# Reshaping a nanobody against an SRPBCC family protein

The target was an SRPBCC family protein from Pseudomonadota: MALFETAARFDAPAPLVWSYVSWDGMPKLVEGGFFTSADFPAGPEIRPGALRRLSTPDGSFTERLEDYRAADFTYRYRMVDTGPFPLTDYEGIVAVTPAGSGCCLKFGHSATLIGLSAAEWETGWLAIEASVFDFIRRQTGG

The starting binder was a 114-residue nanobody: DVQLQESGGGLVQAGGSLRLSCAASGSFSRFFMVGWWRQAPGKEREFVARIFTPDSIELADSVKGRFTISIDSAENTLALQMNRLKPEDTAVYYCFAASFLIYWGQGTQVTVSS

In silico complex, binder last:
């Protein structure tokens, strides 16, 4: 079981940062160029069992919402279709924690890796999420 | 599918310089991170240098001040300029490009003789 987290601090308040990373916030990340498309195959209602399908130039994957706590700015999800990723048993967490007038955004990831090293696993998430953090800062603080 | 091809490796005397290049089948600007790792005989692959696109650079402590990394957008190549080479820099050097997936080159041998 491989684990990896990234986190960043923001001057923007938690609800604003949350709007970019909440379960249904994906249109903003599509506009940011992180995905080529996003849709909700089981409909728009946000509850456990909801599906989110995300497409990239390298393929598509589908996530299922497991726990959604909007008042706490956090949710957990699994990949039910891992698409091009060489892994199984993927679980993810997104959490935004207020801190003074700003907040801290955390992405957490766990999975069983298939032919992928721990260094490759960490490099992949860092590549995406460092760019997401920078994008959100430009949109909210800049 | 992205293909990466390194060039510029070879044998060099300690204190010398080499410039590695990496060509990609697609634009480097489409990746969130690109860079170089190396693997010495009997050791694990280690980070050397990376660019968080377009221009945020990180270098491993062991190569700071000696190596530089750059993207030539016109030629769509990623370069690693290696100066003041030491025997401990001897390794196979791998180009990488990362988005949701990580793509690796085949590797190019750098050998630094004392």
């Amino acid at each position: 079981m491989a684990l990896f987290e990234t986190a960043a601090r923001f001057d923007a308040p938690a609800p604003l940062v949350w709007s970019y990373v909440s379960w249904d916030g994906m249109p903003k990340l599509v506009e940011g160029g992180f995905f080529t498309s996003a849709d909700f195959p089981a409909g728009p209602e946000i509850r456990p069992g909801a599906l989110r399908r995300l497409s990239t130039p390298d393929g598509s994957f589908t996530e299922r919402l497991e726990d959604y706590r909007a008042a706490d700015f956090t949710y957990r999800y699994r990949m039910v279709d891992t698409g091009p990723f060489p892994l199984t048993d993927y679980e993810g967490i997104v959490a935004v924690t207020p801190a003074g007038s700003g907040c801290c955004l955390k992405f957490g990831h766990s999975a069983t890796l298939i032919g992928l090293s721990a260094a490759e696993w960490e490099t992949g998430w860092l590549a995406i999420e460092a760019s997401v953090f920078d994008f959100i800062r430009r949109q909210t603080g800049g | 599918d992205v293909q990466l091809q390194e060039s510029g490796g070879g044998l060099v005397q300690a204190g010398g310089s080499l410039r590695l290049s990496c060509a990609a089948s697609g634009s480097f600007s489409r990746f969130f991170m690109v860079g170089w790792w190396r693997q010495a005989p009997g050791k694990e692959r280690e980070f050397v240098a990376r660019i968080f696109t377009p221009d945020s650079i990180e270098l491993a402590d062991s190569v700071k001040g000696r190596f530089t990394i750059s993207i030539d957008s016109a030629e769509n190549t990623l370069a690693l300029q290696m100066n003041r080479l030491k025997p401990e820099d001897t390794a196979v050097y791998y180009c990488f490009a990362a988005s949701f997936l990580i793509y690796w080159g085949q590797g190019t041998q750098v050998t630094v003789s004392s």

The site comprised a helical stretch of the target, including Ala119 to Ser131, and loops bearing Phe34, Asp58 and Phe85. Numbering runs sequentially along each chain, without an antibody scheme. Every structure and change in binding came from computation, and none from experiment.

Each trial made replacements in the best binder so far, called the reference.

## 1. Ile102 to Val

Binder Ile102, in CDR3, rested against target Glu120, Thr123 and Gly124. Its replacement with Val left the predicted stability of the complex about unchanged, and the reference stayed. Valine touched only Thr123, suggesting that the extra carbon contributed little.

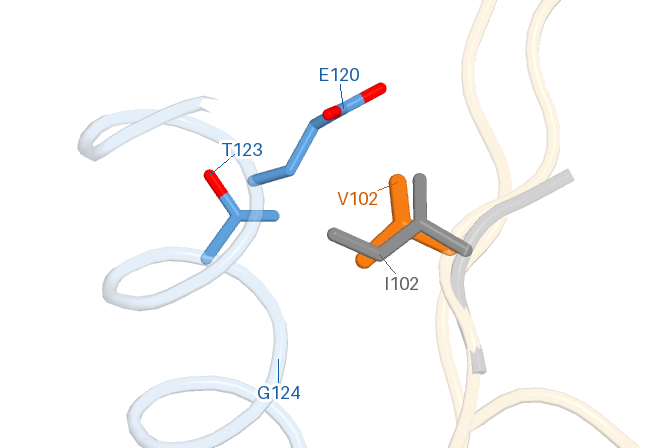
Ile102 to Val, with the old side chain gray, the new one orange, and target Glu120, Thr123 and Gly124 blue. The close-ups each come from a single predicted structure, whose polar contacts are dashed; the description keeps to bonds found in a majority of the models.

## 2. Phe32 to Asn and Ser99 to Asn

Binder Phe32, in CDR1, touched target Phe34, Ala127, Ile128 and Ser131, while Ser99, in CDR3, hydrogen-bonded to target Asp58. All told, the double-asparagine variant was predicted to bind far more strongly, and became the reference.

Asn32 kept Ala127 and Ser131, and Asn99 made a backbone-to-backbone hydrogen bond with Ile128. Binder Phe100 left target Phe34, Phe35 and Thr56 for Gly124 and Trp125. Settling against the helix may have helped, though neither replacement could be credited alone.

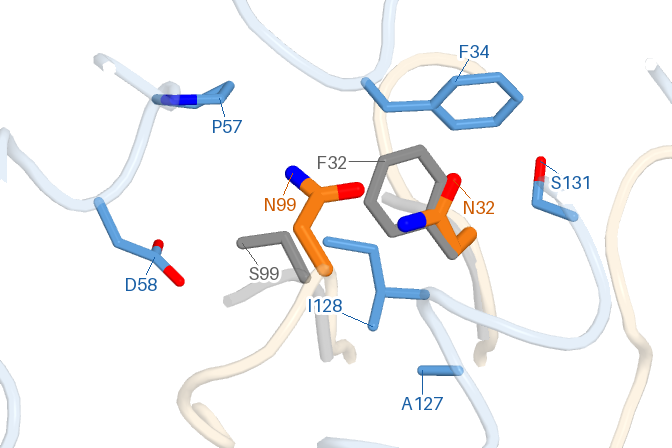
Phe32 to Asn and Ser99 to Asn, with target Phe34, Asp58, Ala127, Ile128 and Ser131.

## 3. Asn32 to Asp

Binder Asn32 lay against target Ala127 and Ser131. In predicted binding, Asp made the binder far inferior to the reference. It added contact with target Ile128 and a hydrogen bond to Ser131, but binder Phe100 lost a backbone hydrogen bond to target Asp58. Negative charge may have suited this already acidic site poorly.

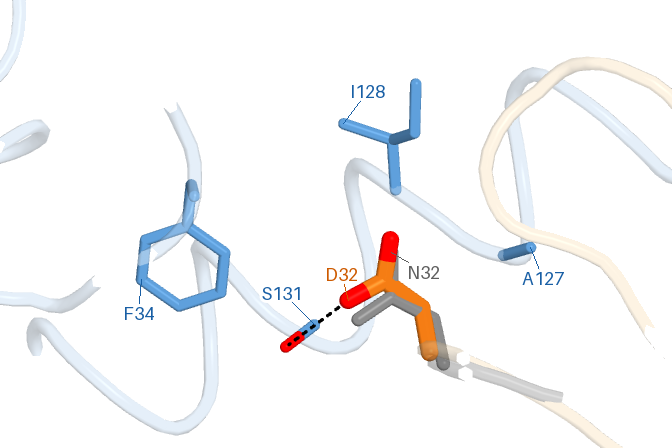
Asn32 to Asp, with target Phe34, Ala127, Ile128 and Ser131.

## 4. Asn32 to Tyr and Phe52 to Met

Binder Asn32 touched target Ala127 and Ser131, and Phe52, in CDR2, covered target Leu126 and Ala130. Put simply, the pair was predicted to make the binder stick far less tightly. No reliable arrangement emerged, so contacts could not explain the loss.

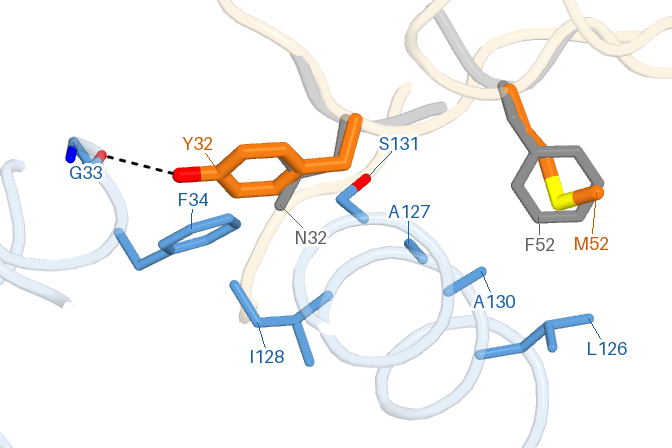
Asn32 to Tyr and Phe52 to Met, with target Phe34, Leu126, Ala127, Ala130 and Ser131.

## 5. Asn99 to Ser

Binder Asn99 shared a backbone hydrogen bond with target Ile128. Modelled with the target, the Ser variant seemed a much weaker binder, and its position was uncertain. This reversal suggested that Asn32 could not deliver the earlier gain without Asn99.

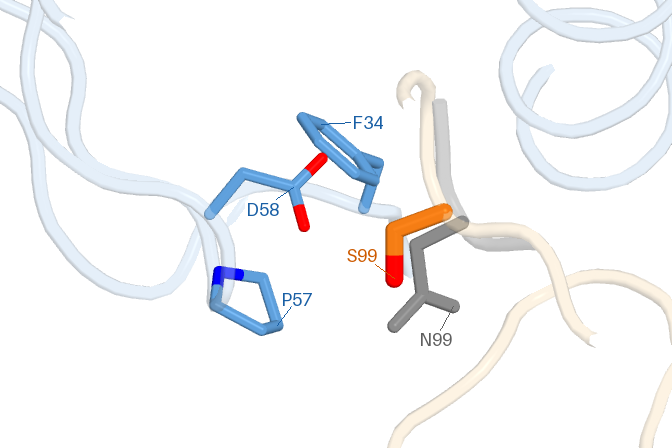
Asn99 to Ser, with target Phe34, Pro57 and Asp58.

## 6. Pro54 to Ser

Binder Pro54, in CDR2, had no consistent partner on the target. With Ser there, recognition was expected to improve, and this variant became the reference. Ser54 reached target Asp134, and neighbouring binder Thr53 gained a hydrogen bond to target Ser131. Removing proline's rigid ring perhaps let the loop approach the helix.

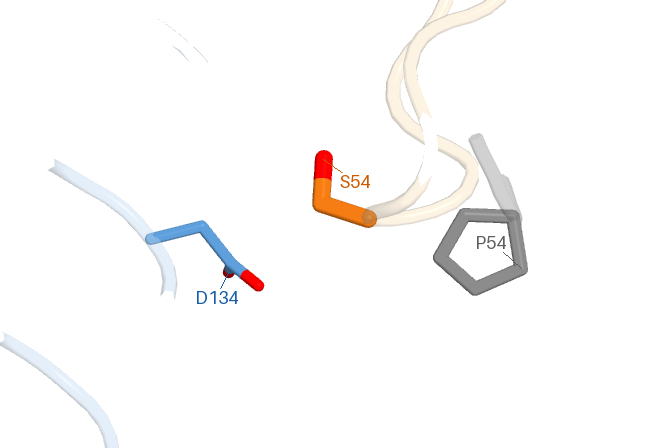
Pro54 to Ser beside target Asp134, with the old binder laid onto the new pose.

## 7. Asn32 to Tyr and Asn99 to Ser

Binder Asn32 touched target Ala127 and now hydrogen-bonded to Ser131, while Asn99 only grazed the target helix and Asp58 loop. The replacements were predicted to destabilize the complex greatly.

Tyr32 bonded to the backbone of target Phe34, and Ser99 to target Asp58, which also formed a salt bridge with binder Arg30. However, binder Phe100 abandoned target Gly124 and Trp125 for Phe35 and Thr56. That return toward the starting arrangement may have outweighed the new bonds.

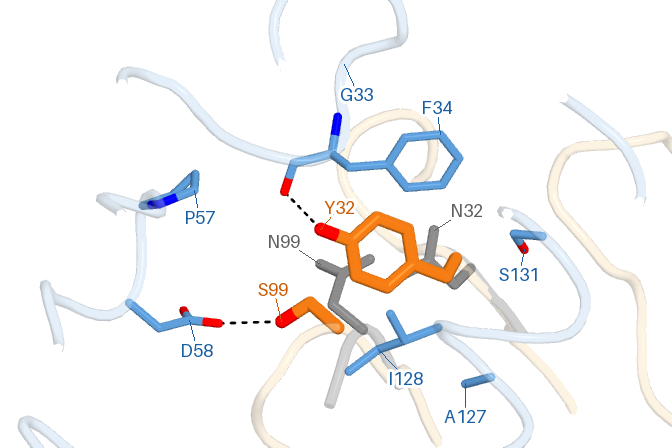
Asn32 to Tyr and Asn99 to Ser, with target Phe34, Asp58, Ala127 and Ser131.

## 8. Asn99 to Asp and Leu101 to Tyr

Binder Asn99 brushed target Asp58, while Leu101 touched target Phe85 and made a backbone hydrogen bond to Asp58. All told, the variant was predicted to bind far more weakly. It could not be placed reliably, leaving repulsion from Asp58 and crowding by tyrosine as guesses.

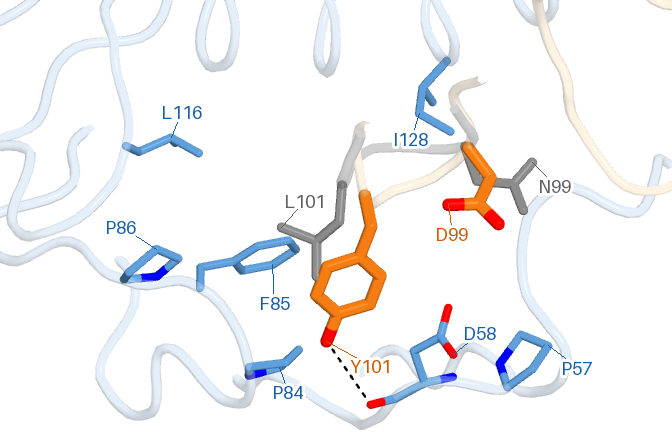
Asn99 to Asp and Leu101 to Tyr, with target Asp58, Pro84, Phe85 and Ile128.

## 9. Ser54 to Arg and Asn99 to Leu

Binder Ser54 met target Asp134, and Asn99 sat lightly between the target's loop and helix. In computed binding, the variant was far inferior to the reference.

Arg54 bonded to the backbone of target Gly32 but approached the like charge of target Arg138, while Leu99 touched target Pro57. Binder Thr53 lost its hydrogen bond, and Phe100 again left target Gly124 and Trp125. Repulsion, the rearrangement or both could have been responsible.

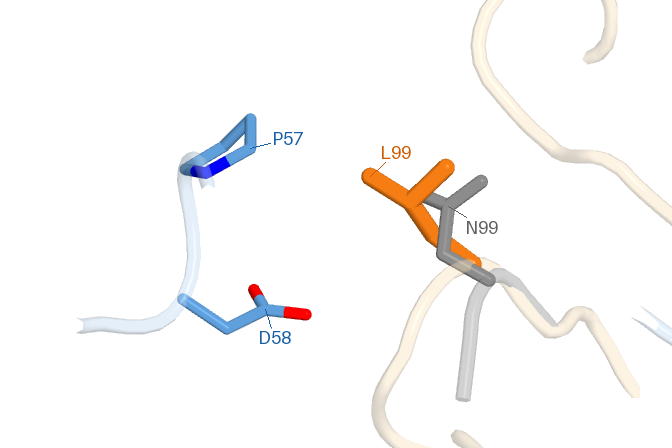
Asn99 to Leu, with target Pro57 and Asp58.

## 10. Ala98 to Gln and Ile102 to Arg

Binder Ala98 scarcely reached target Ala127, and Ile102 leaned on target Glu120 and Thr123. Put simply, this variant was expected to stick much less tightly. No dependable complex emerged; perhaps the long polar side chains lacked room against the helix.

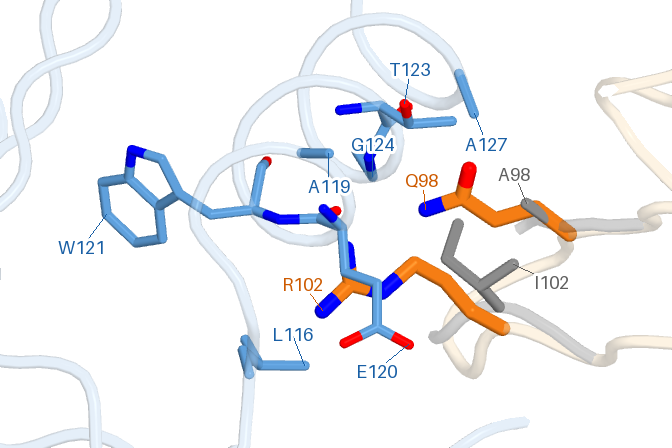
Ala98 to Gln and Ile102 to Arg, laid onto the earlier design's pose, with target Glu120, Thr123 and Ala127.

## 11. Thr53 to Ser and Ile102 to Val

Binder Thr53 hydrogen-bonded to target Ser131, and Ile102 touched target Glu120 and Thr123. Modelled in the complex, the variant seemed a stronger binder, and became the reference.

Both smaller residues kept those contacts, which therefore did not explain the gain. Valine alone had been neutral, hinting at Ser53 or the combination, but that was in a different background.

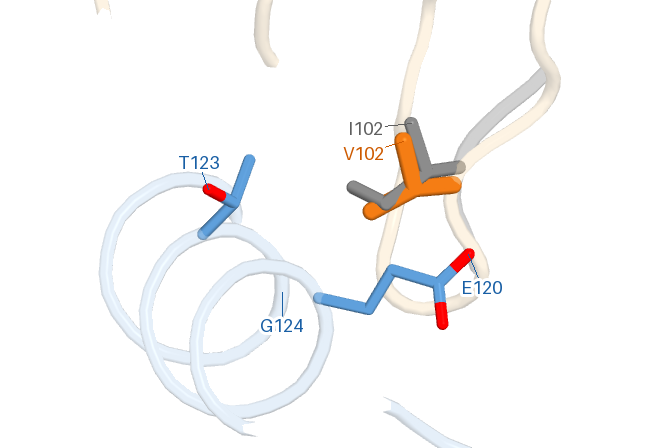
Ile102 to Val, with target Glu120, Thr123 and Gly124.

## 12. Asn32 to Gln and Phe100 to Val

Binder Asn32 met target Ala127 and Ser131, while Phe100 nestled against target Phe85, Gly124 and Trp125. With both replaced, recognition was expected to deteriorate. Gln32 kept the Ser131 hydrogen bond and reached target Phe34. Val100 made a backbone bond to target Asp58 and touched Phe85 and Ile128, but lost Gly124 and Trp125, possibly fitting the helix less well.

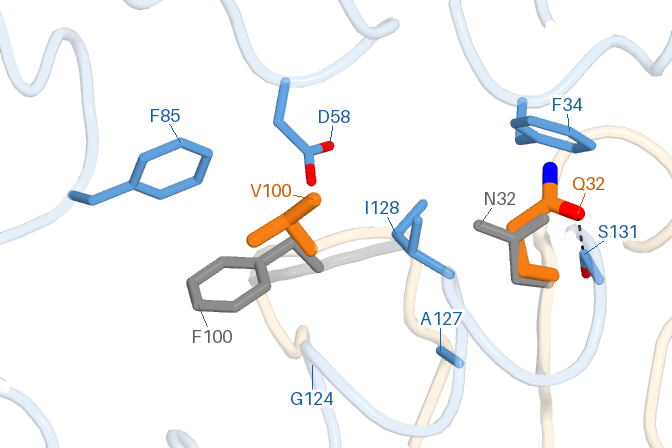
Asn32 to Gln and Phe100 to Val, with target Phe34, Phe85, Gly124 and Ser131.

## 13. Asn32 to Lys and Phe100 to Gly

Again binder Asn32 began at target Ala127 and Ser131, and Phe100 at target Phe85, Gly124 and Trp125. These replacements left the predicted stability about unchanged, and were not kept.

Lys32 added contact with target Phe34, and Gly100 bonded backbone to backbone with Gly124. That close approach, or lysine's charge near an acidic surface, may have offset losing the ring.

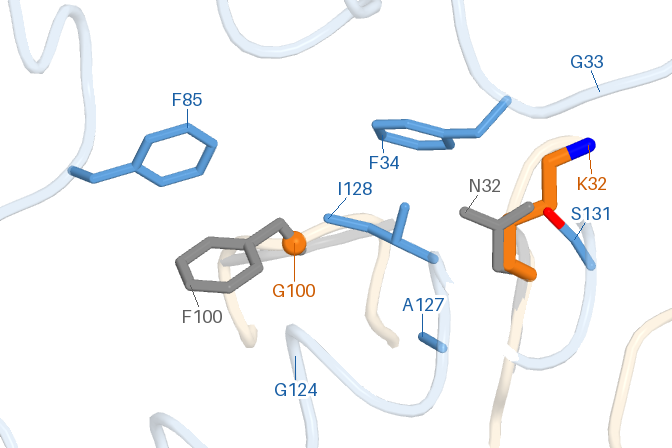
Asn32 to Lys and Phe100 to Gly, with target Phe34, Phe85, Gly124 and Ser131.

## 14. Ala98 to Lys and Leu101 to Pro

Binder Ala98 skimmed target Ala127, and Leu101 engaged target Asp58 and Phe85. All told, the variant was predicted to bind far more weakly, with no trustworthy placement. Proline lacks the backbone hydrogen that probably served Asp58, and lysine may have been too bulky.

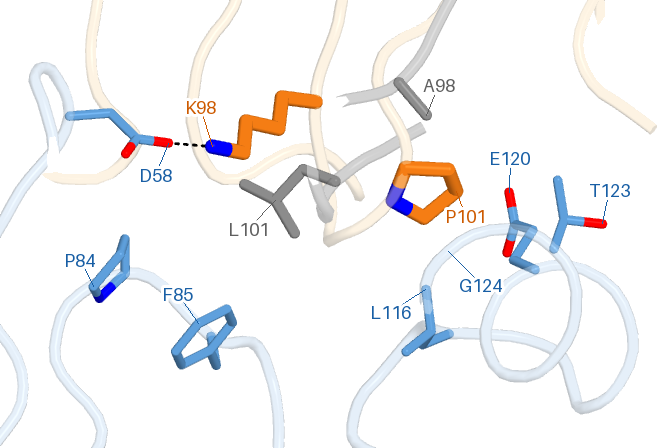
Ala98 to Lys and Leu101 to Pro, with target Asp58, Phe85 and Thr123.

## 15. Phe52 to Trp and Tyr103 to Val

Binder Phe52 covered target Leu126 and Ala130, and Tyr103 hydrogen-bonded to target Asp58. In predicted binding, the variant was far inferior to the reference. Trp52 kept only Ala130, Val103 had no lasting contact, and binder Asn32 and Ser53 lost their bonds to target Ser131. The larger ring may have displaced its neighbours, though losing tyrosine could have mattered as much.

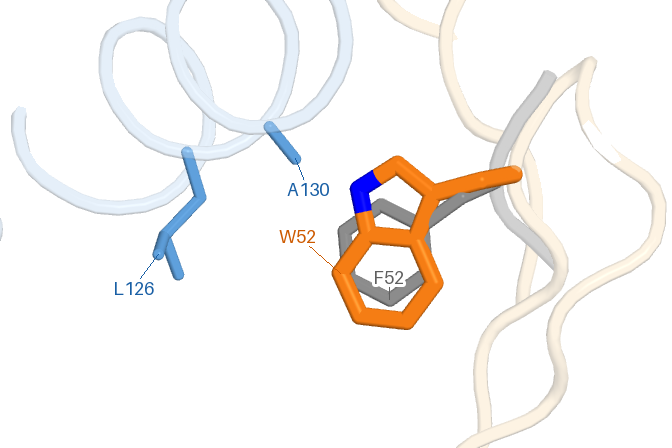
Phe52 to Trp, with target Leu126 and Ala130.

## 16. Arg30 to Ser

Binder Arg30, in CDR1, made no persistent target contact. Put simply, the Ser variant was predicted to stick about as before, and the reference stayed. Serine found no partner either, which probably explained the indifference.

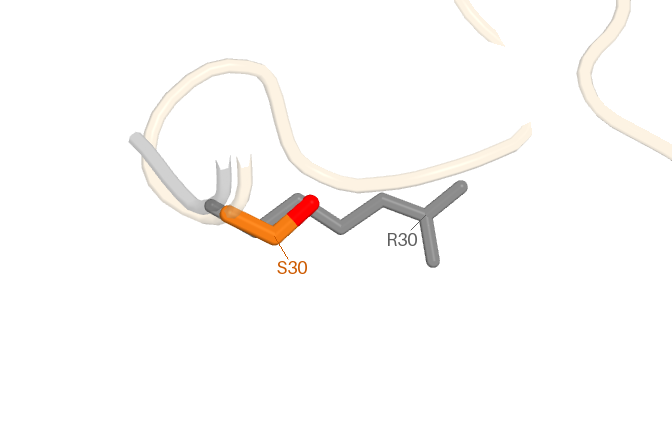
Arg30 to Ser, with no target residue close enough to draw.

## What the predictions favored

The best design came from trial 11: DVQLQESGGGLVQAGGSLRLSCAASGSFSRFNMVGWWRQAPGKEREFVARIFSSDSIELADSVKGRFTISIDSAENTLALQMNRLKPEDTAVYYCFAANFLVYWGQGTQVTVSS

It carried Phe32 to Asn, Thr53 to Ser, Pro54 to Ser, Ser99 to Asn and Ile102 to Val. Its interface was confidently modelled, and its predicted binding far exceeded that of the start.

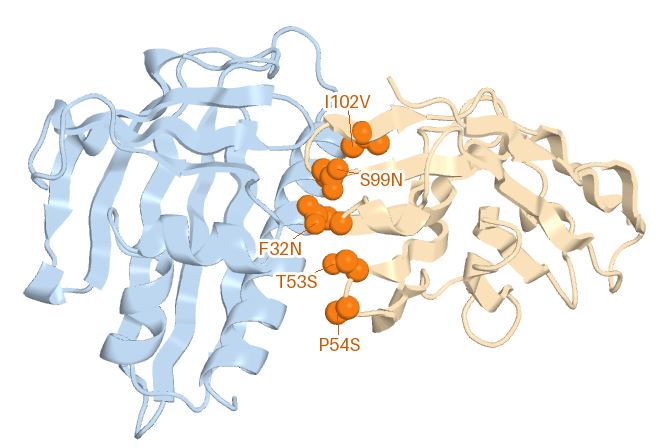
The final complex, with the target pale blue, the binder pale orange and the changed side chains as orange spheres.

Along the target helix, the predictions favored small, neutral polar binder residues at one end: Asn32 and Ser53 bonding to target Ser131, and Ser54 beside target Asp134. Hydrophobic binder residues covered the rest, with Phe52 on Leu126 and Ala130, Phe100 on Gly124 and Trp125, and Val102 on Glu120 and Thr123. Binder Met33, Trp37, Phe96 and Trp104 also made contact but were never varied. Near target Asp58, the favored binder kept Asn99, despite its light contacts, and hydrogen bonds from Tyr103 and the Leu101 backbone.

The predictions argued most directly against Asp at binder position 32 and Ser at 99 alongside Asn32. Tyr at 32, Met or Trp at 52, Arg at 54 or 102, long side chains at 98, and replacing Leu101 or Tyr103 also fared badly, although each was tried only in a pair. Overall, the favored designs held position 100 against the helix, through a ring or perhaps a glycine backbone, and extra contacts elsewhere did not reliably improve predicted binding.